Target, endoribonuclease L-PSP (residues unprefixed): MSVTVIATEKAPGAVGPYSQAIKAGDFLFASGQIPINPEKGKITSGDVSGQAEQCMKNVGAILEAAGVSYDDVVKTTVYLTNINFFGAVNEVYAKYFQKNLPARSCVEISQLPKGAFVEVEVVAYCGK

Starting antibody Fv (heavy chain H: and light chain L:, each numbered sequentially): VH: EVQLVESGGGLVQPGGSLRLSCAASGFKLKYYNMNWVRQAPGKGLEWVGEIKQADLGGTTHYAESVKGRFTISRDDSKNSLYLQMNSLKTEDTAVYYCARADYFLNKSGGSVVALDPWGQGTTVTVSS VL: DIVMTQTPLSLSVTPGQPASISCKSSQSLVDSRGNMYFNWVLQKPGQSPQRLIYEPEGDYSGVPDRFSGSGSGTDFTLKISRVEAEDVGVYYCMQTLSGKTFGQGTKLEIK

This is the structural model for those sequences.
């Protein structure tokens, strides 16, 4: 069984001992995406909705590099640094997941890197 | 355009009741925590209370000056916020504003909350 | 209850000159995670209040560069480097740690 590394310049690069995503068998496991703008290398959105939008764009870039789409995502995990962000994040999230809604966890955590409000982690199915 | 418009103000006798409405447009009320703030003639701003998003339990919190007499509710299907005011006192005479809570990234790596937008206000006069 | 004390309560400033408004809270408004439970609100004459956020991060500022905020914990300052006619109004500090509490307001006028 092979394990394939997925990488793209259209999402924030790996800056530590991890891959942007790994394809193993029929599943893609993507690293959690904080709202770093990949061209500027930093968070450029100061509000919750803007950060959520950037997270979803970063997820999309990784999915594209793996040859799949948002419709192939089967699990999401949404990390928030404040549970009051839930509604605004959900409003953005809903624009991207409309058909086969993925299974989801959403949790409040103490902190995210770079002061991010939101991190989105996905698992996608790449089979036929 | 994101807007809030209050209505339902008027003249009422002490001990009476009045129900204020706040209509939201340009965003979905269900995704946000909402607040009421009032301003007595010639005075500063005074927070009245808040109601959390339905997904966070829809819980309400009130200033001590109105607790037990005022009730905040929301009807997310009508995109509207309400303030039921009972046992009105002359001290309740004010312009009443509704306001949306929103969150912004601060330079310390955390968040700051702002009330944005505010409505135009509706005037309540409690007089015999 | 958290008490917010604003000074001064009134300012009269020559256009182009700086202004400074202080706000002190009865308890710390910054938590160990860096969340700030403090903000400024501006009410221009005849208008509804509006947000006035200092120290925002990213491209979503919405506040002219001549406005700057400083302080942490219990002492906060809003500075305007060069006051313009459009800056007139009443400035309120606001805590959001426990309910919400506004300062008394600082009325800024042009001489």
């Amino acid at each position: 069984m092979s394990v394939t590394v997925i990488a793209t310049e259209k999402a924030p690069g790996a800056v530590g001992p991890y891959s942007q995503a790994i394809k193993a068998g029929d599943f893609l496991f993507a690293s959690g995406q904080i709202p770093i703008n990949p061209e500027k290398g930093k968070i450029t959105s100061g509000d919750v909705s803007g950060q959520a939008e950037q997270c979803m764009k970063n997820v999309g870039a990784i999915l594209e590099a793996a040859g799949v789409s948002y419709d192939d995502v089967v699990k999401t995990t949404v990390y928030l640094t404040n549970i009051n962000f839930f509604g605004a994040v959900n409003e953005v999230y809903a624009k991207y997941f409309q058909k086969n809604l993925p299974a989801r966890s959403c949790v409040e955590i103490s902190q995210l890197p770079k002061g991010a409000f939101v991190e989105v982690e996905v698992v996608a199915y790449c089979g036929k | 355009e994101v807007q809030l418009v209050e209505s339902g103000g008027g003249l009422v006798q002490p001990g009476g009741s009045l129900r204020l409405s706040c209509a939201a447009s340009g965003f979905k009320l269900k995704y946000y925590n909402m607040n009421w703030v009032r301003q007595a003639p010639g005075k500063g701003l005074e927070w009245v209370g808040e109601i959390k998003q339905a997904d966070l339990g829809g819980t309400t919190h009130y200033a001590e000056s109105v607790k037990g007499r005022f009730t905040i509710s929301r009807d997310d299907s009508k995109n509207s916020l309400y303030l039921q005011m009972n046992s009105l006192k002359t001290e309740d005479t004010a312009v009443y504003y509704c306001a949306r809570a929103d969150y912004f990234l601060n330079k310390s790596g955390g968040s700051v909350v702002a009330l944005d937008p505010w409505g135009q206000g509706t005037t309540v006069t409690v007089s015999s | 209850d958290i008490v917010m004390t604003q000074t001064p309560l009134s300012l009269s400033v020559t256009p182009g000159q700086p202004a400074s408004i202080s706000c002190k809270s009865s308890q710390s408004l910054v938590d160990s995670r860096g969340n700030m439970y403090f903000n400024w609100v501006l009410q221009k004459p005849g208008q509804s209040p509006q947000r006035l956020i200092y120290e925002p991060e990213g491209d979503y500022s919405g506040v002219p560069d001549r406005f700057s905020g400083s302080g942490s914990g219990t002492d906060f300052t809003l500075k305007i480097s060069r006051v313009e006619a459009e800056d007139v109004g009443v400035y309120y500090c606001m805590q959001t740690l426990s309910g919400k509490t506004f300062g008394q307001g600082t009325k800024l006028e042009i001489k």

All structures and binding outcomes here were predicted by computation rather than measured.

## Candidate 1

With L:G58A in place, the binder was predicted to match its parent, the starting design. Glycine in CDR-L2 had grazed target T44, and alanine also brushed S45 and G46. Such light contact apparently added little, and the substitution was not kept.

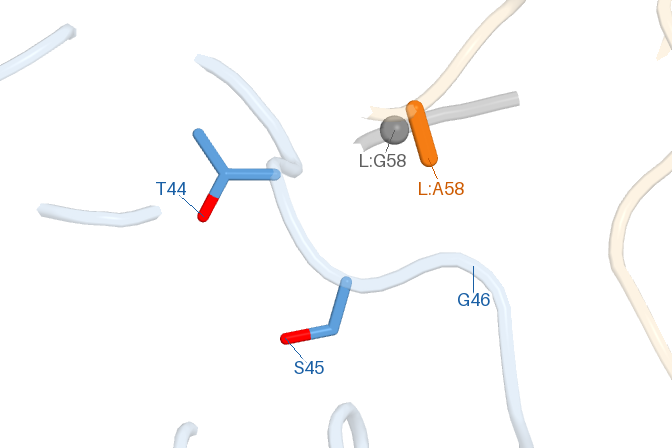
L:G58A beside target T44, S45 and G46, with the old side chain gray, the new one orange and target residues blue. Only one of the repeated predictions is pictured each time, with dashes for its possible hydrogen bonds; a bond that most other predictions lack is treated as absent in the text.

## Candidate 2

The variant carrying H:Y31D, H:L105H and L:Y60H showed impaired predicted binding. In the parent, H:Y31 rested against target G87, N90 and E91, and H:L105 against G46, G115 and F117, while L:Y60 skimmed G46 and D47. Packing may have suffered, but the variant could not be placed reliably. It was discarded.

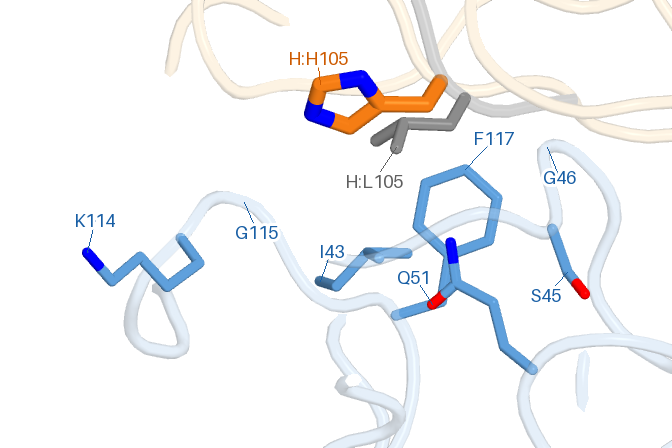
H:L105H near target G46, G115 and F117.

## Candidate 3

According to the structural model, L:E57Y left binding unaffected. Glutamate had only brushed target G46, whereas tyrosine lay against I43 and hydrogen-bonded to its backbone. These new contacts brought no evident benefit, so the parent stayed.

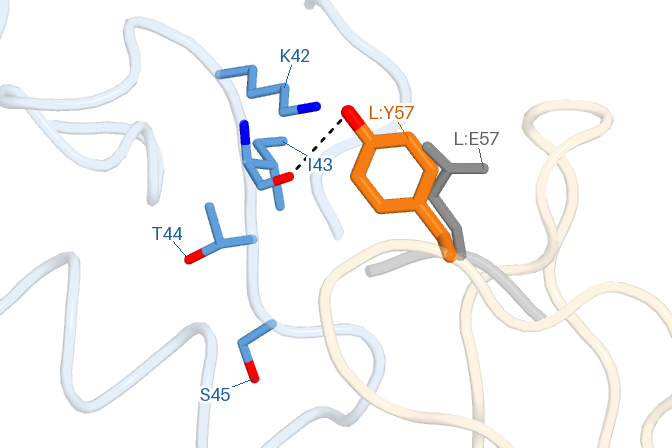
L:E57Y beside target K42, I43, T44 and S45.

## Candidate 4

H:Y31N, H:N33G and L:R33Q were made together, and the computed outcome was a decline in binding. Glycine could not supply the side-chain hydrogen bond from H:N33 to target N84. The H:Y31 ring was also gone, as was the arginine that had met target S110. With no dependable pose, the cause remained uncertain, and none was kept.

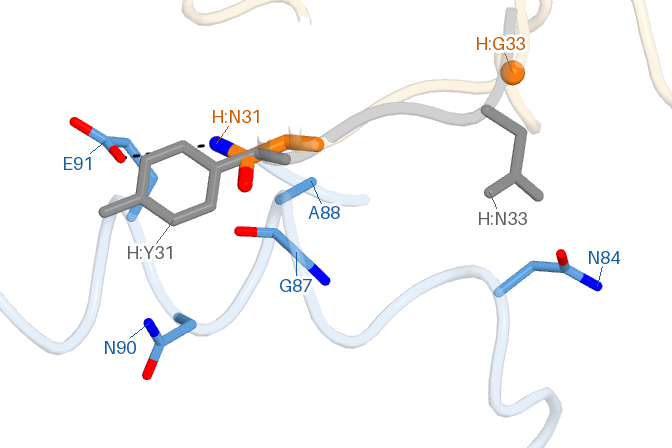
H:Y31N and H:N33G near target N84, G87, N90 and E91.

## Candidate 5

With H:Q53S and H:G109D, modelled engagement with the target faded sharply. H:Q53 had hydrogen-bonded to the backbone of target N84 and G87, which serine may have been too short to reach. Aspartate added bulk and charge where glycine had grazed target G115. The new geometry was unresolved, and the pair was dropped.

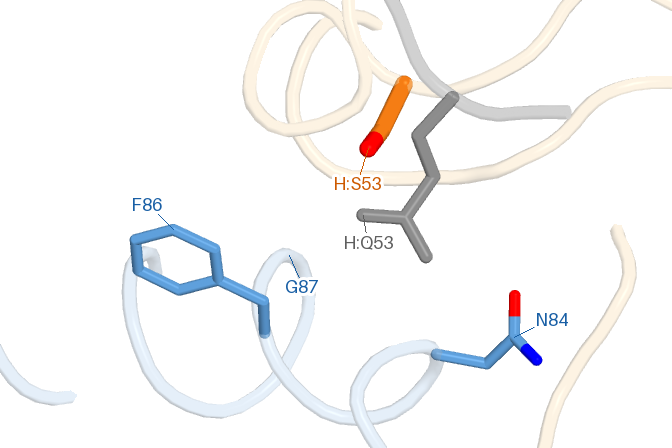
H:Q53S beside target N84, F86 and G87.

## Candidate 6

Predicted binding after L:E57D was about the same. The shorter acid exchanged a faint contact with target G46 for one with K42. Like candidate 3, this suggested a tolerant position, and the parent was retained.

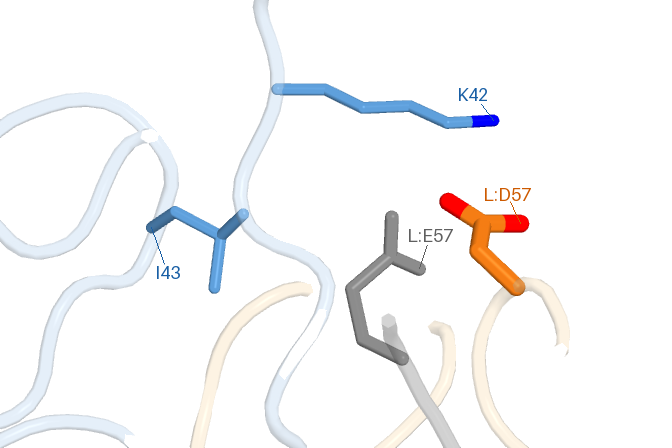
L:E57D near target K42 and I43, with the old binder laid onto the new pose.

## Candidate 7

With H:D102R in place, the binder was predicted to outbind the parent. This CDR-H3 aspartate had sat close to target D47, negative beside negative. Arginine formed a salt bridge with D47 instead, probably turning repulsion into attraction. The gain belonged to this substitution alone, and the candidate became the parent.

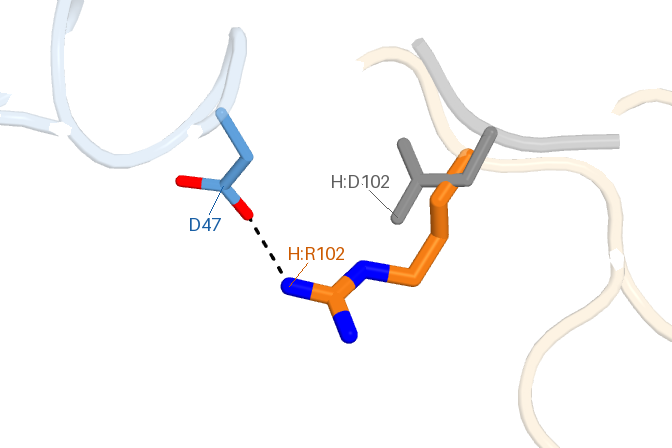
H:D102R beside target D47.

## Candidate 8

The variant combining H:K28T, H:D55S and L:K100P showed improved predicted binding. H:T28 preserved a backbone hydrogen bond to target E91, H:S55 still lay against F86, and L:100 had no stable target contact before or after. Elsewhere, L:D59 gained packing against target S45 and a hydrogen bond to the G46 backbone. The benefit may therefore have been indirect, and all three were carried forward.

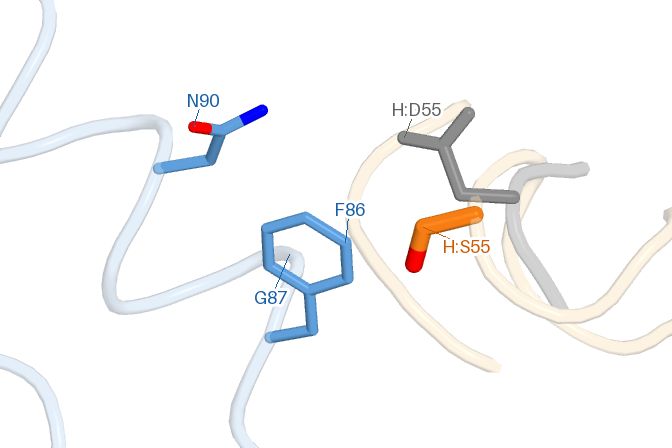
H:D55S near target F86, G87 and N90.

## Candidate 9

In the model, H:K107P, L:E57Y and L:D59E together decreased binding. L:D59 had engaged target T44, S45 and G46, but the longer glutamate held none of them. L:Y57 settled against G46, and H:107 remained without lasting contact. Since L:E57Y alone had been neutral earlier, L:D59E was a plausible cause, although proline could also have distorted CDR-H3. The parent stayed.

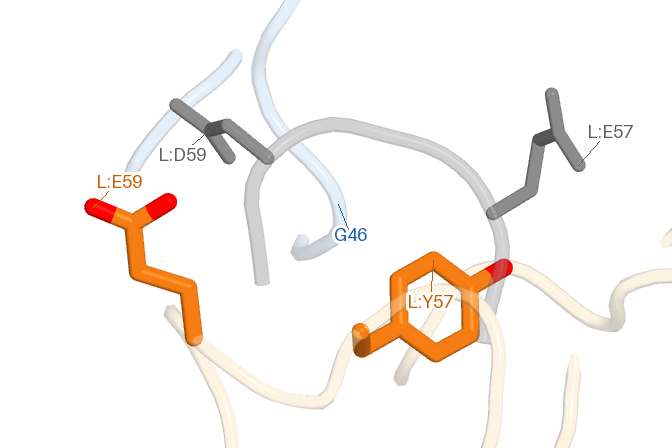
L:D59E and L:E57Y near target G46, with the old binder superimposed on the new pose.

## Candidate 10

H:Y31L and H:G109D were introduced, and the computed outcome was a large decline in binding. Leucine kept target G87 and E91 but lost N90. H:D109 pressed against target G115, which glycine had only skimmed, while L:D59 lost its recently gained contacts. H:G109D had also accompanied the steep fall in candidate 5, hinting that the loop needed glycine's flexibility or small size. Neither substitution was kept.

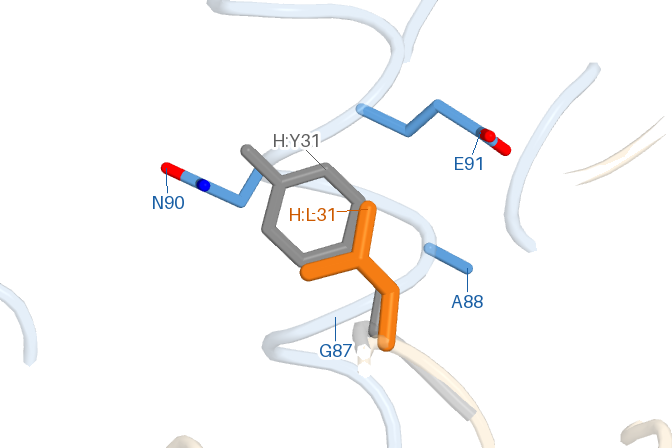
H:Y31L beside target G87, A88, N90 and E91.

## Candidate 11

With H:L105K and L:Y60D, predicted engagement intensified. Lysine retained leucine's contacts with target G46 and F117, added packing against G115, and hydrogen-bonded to the backbone of K114 and G115. Its long carbon chain apparently stood in for leucine while its amine reached backbone carbonyls.

L:Y60 had merely grazed target G46. Aspartate lay against S45 and hydrogen-bonded to it and to the G46 backbone. Together, these gains seemingly outweighed its proximity to negatively charged target D47 and some lost packing by H:Y31 and L:D59. Both substitutions entered the parent.

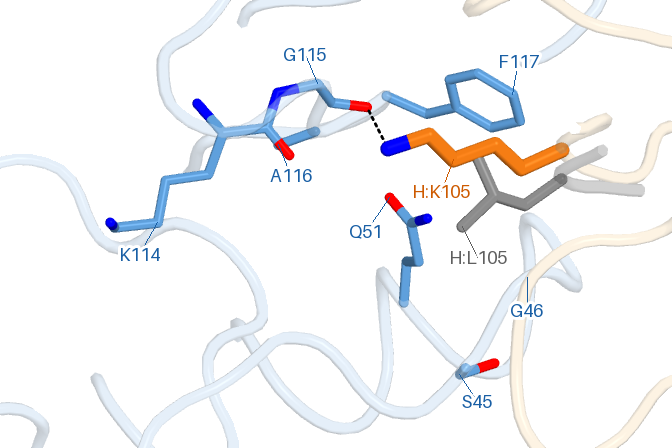
H:L105K among target G46, K114, G115 and F117.

## Candidate 12

Modelled binding after H:L115F and L:P56I was weaker. Neither position held the target before or after, yet H:K105 lost packing against target G46, H:S111 lost F85, and L:D59 lost its backbone hydrogen bond with T44. Although H:Y31 regained N90, the bulkier residues may have nudged the binding loops out of place. Both were discarded.

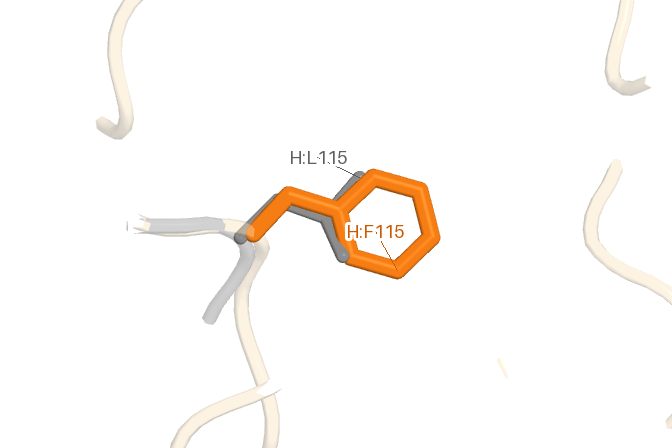
H:L115F, with no target residue close enough to be drawn.

## Candidate 13

With H:Y31K, H:Y32L and H:F104L in place, the binder was predicted to fall far short of the parent. H:Y31 had covered target G87 and E91, H:Y32 had met A88 and hydrogen-bonded to E91, and H:F104 had rested on D47. Removing these rings probably cost broad packing, though no trustworthy pose emerged to confirm it. The parent was unchanged.

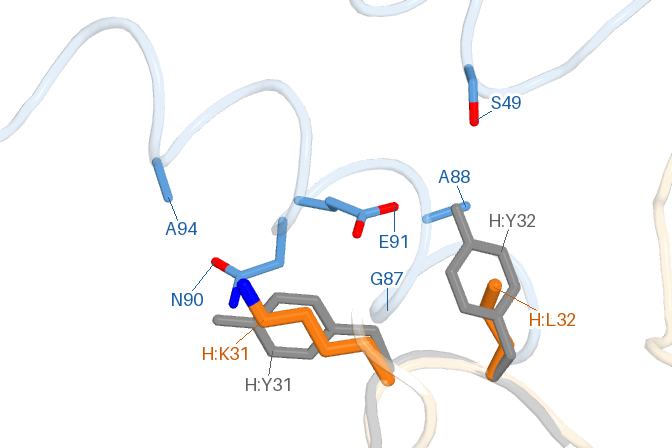
H:Y31K and H:Y32L near target G87, A88, N90 and E91.

## Candidate 14

The variant with H:F27A, H:Y103F and L:D60Y showed impaired computed binding. H:27 still brushed target E91, and H:F103 preserved tyrosine's contacts with V48, N84 and F85. Restoring L:Y60, however, traded hydrogen bonds to target S45 and G46 for packing against G46. This suggested that the aspartate mattered, although contacts elsewhere also shifted and H:F27A could have loosened CDR-H1. The candidate was dropped.

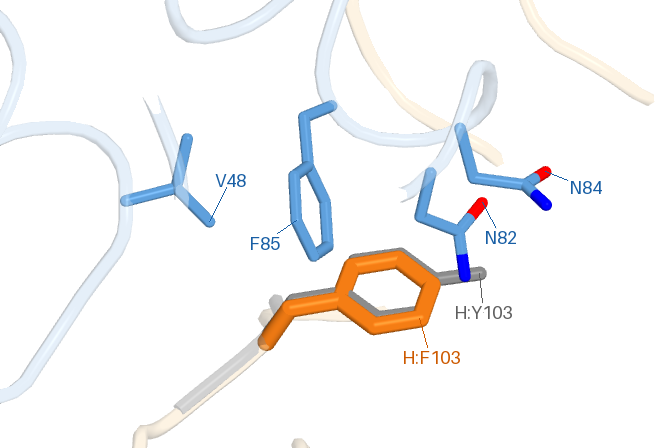
H:Y103F beside target V48, N82, N84 and F85.

## Candidate 15

With H:Y31I, H:K105E and L:R33N, expected engagement faded greatly. Glutamate could not donate lysine's hydrogen bonds to the backbone of target K114 and G115, and isoleucine lacked the ring that had covered G87 and E91. L:R33 had made only glancing contacts. The variant's pose was too uncertain to test these explanations, and the parent stayed.

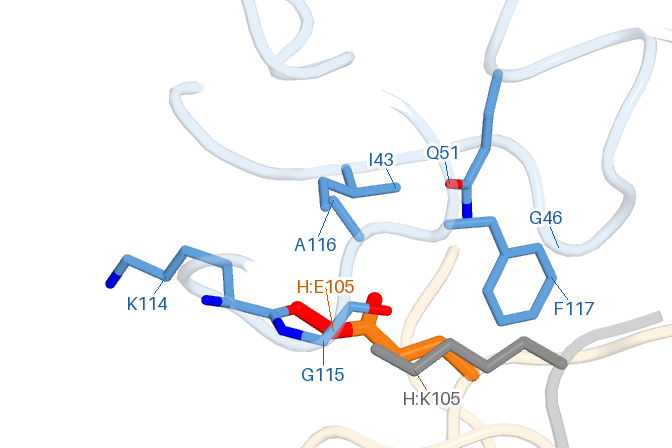
H:K105E near target G46, K114, G115 and F117.

## Candidate 16

Predicted binding after H:Y31F, L:E57K and L:G58E was weaker. Phenylalanine maintained packing against target G87 and E91 and added N90. However, L:K57 lost touch with the target, L:E58 grazed K42 instead of T44 through G46, L:D60 let go of S45, and H:K105 lost packing against G115. A disturbed CDR-L2 seemed the likelier cause, and none was kept.

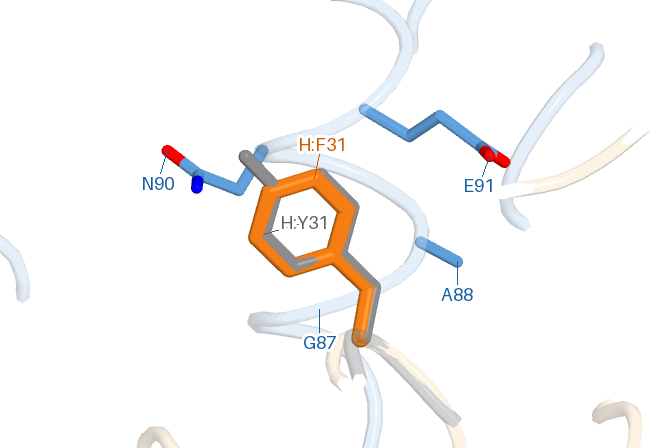
H:Y31F beside target G87, A88, N90 and E91.

## The resulting design

Candidate 11 was the best overall, with predicted binding far better than the start's. It carried H:K28T, H:D55S, H:D102R, H:L105K, L:Y60D and L:K100P.

Final sequence: VH: EVQLVESGGGLVQPGGSLRLSCAASGFTLKYYNMNWVRQAPGKGLEWVGEIKQASLGGTTHYAESVKGRFTISRDDSKNSLYLQMNSLKTEDTAVYYCARARYFKNKSGGSVVALDPWGQGTTVTVSS VL: DIVMTQTPLSLSVTPGQPASISCKSSQSLVDSRGNMYFNWVLQKPGQSPQRLIYEPEGDDSGVPDRFSGSGSGTDFTLKISRVEAEDVGVYYCMQTLSGPTFGQGTKLEIK

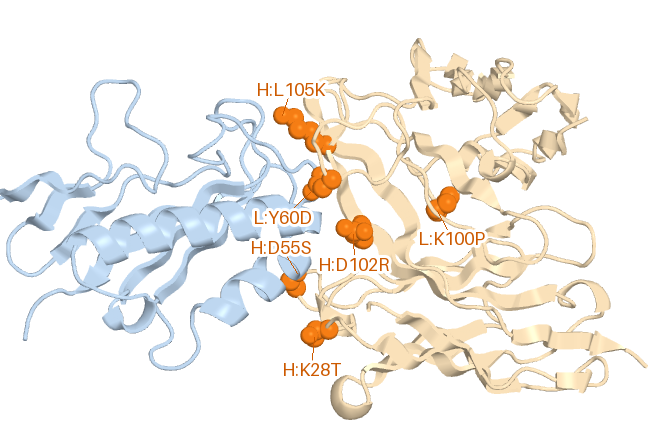
The final complex, with the target pale blue, the binder pale orange and side chains differing from the start as orange spheres.

The predictions favored a positive side chain at H:102, facing target D47, the only gain traced to a single substitution. They also favored, as a pair, a long hydrogen-bond donor at H:105 for the backbone of target K114 and G115, and a short acceptor at L:60 for S45 and G46. H:F104 and L:D59 held the neighboring target residues D47 and T44.

Along the target helix from I83 to E91, the favored design used aromatic rings at H:31, H:32 and H:103, hydrophobic packing from H:L56, and hydrogen bonds from H:N33 and H:Q53.

The predictions disfavored acids at H:102, H:105 and H:109, loss of the CDR-H1 rings, shortening H:N33 or H:Q53, lengthening L:D59, and added bulk at H:115 and L:56. Except for H:102, these cautions came from combined substitutions, so each remained an inference.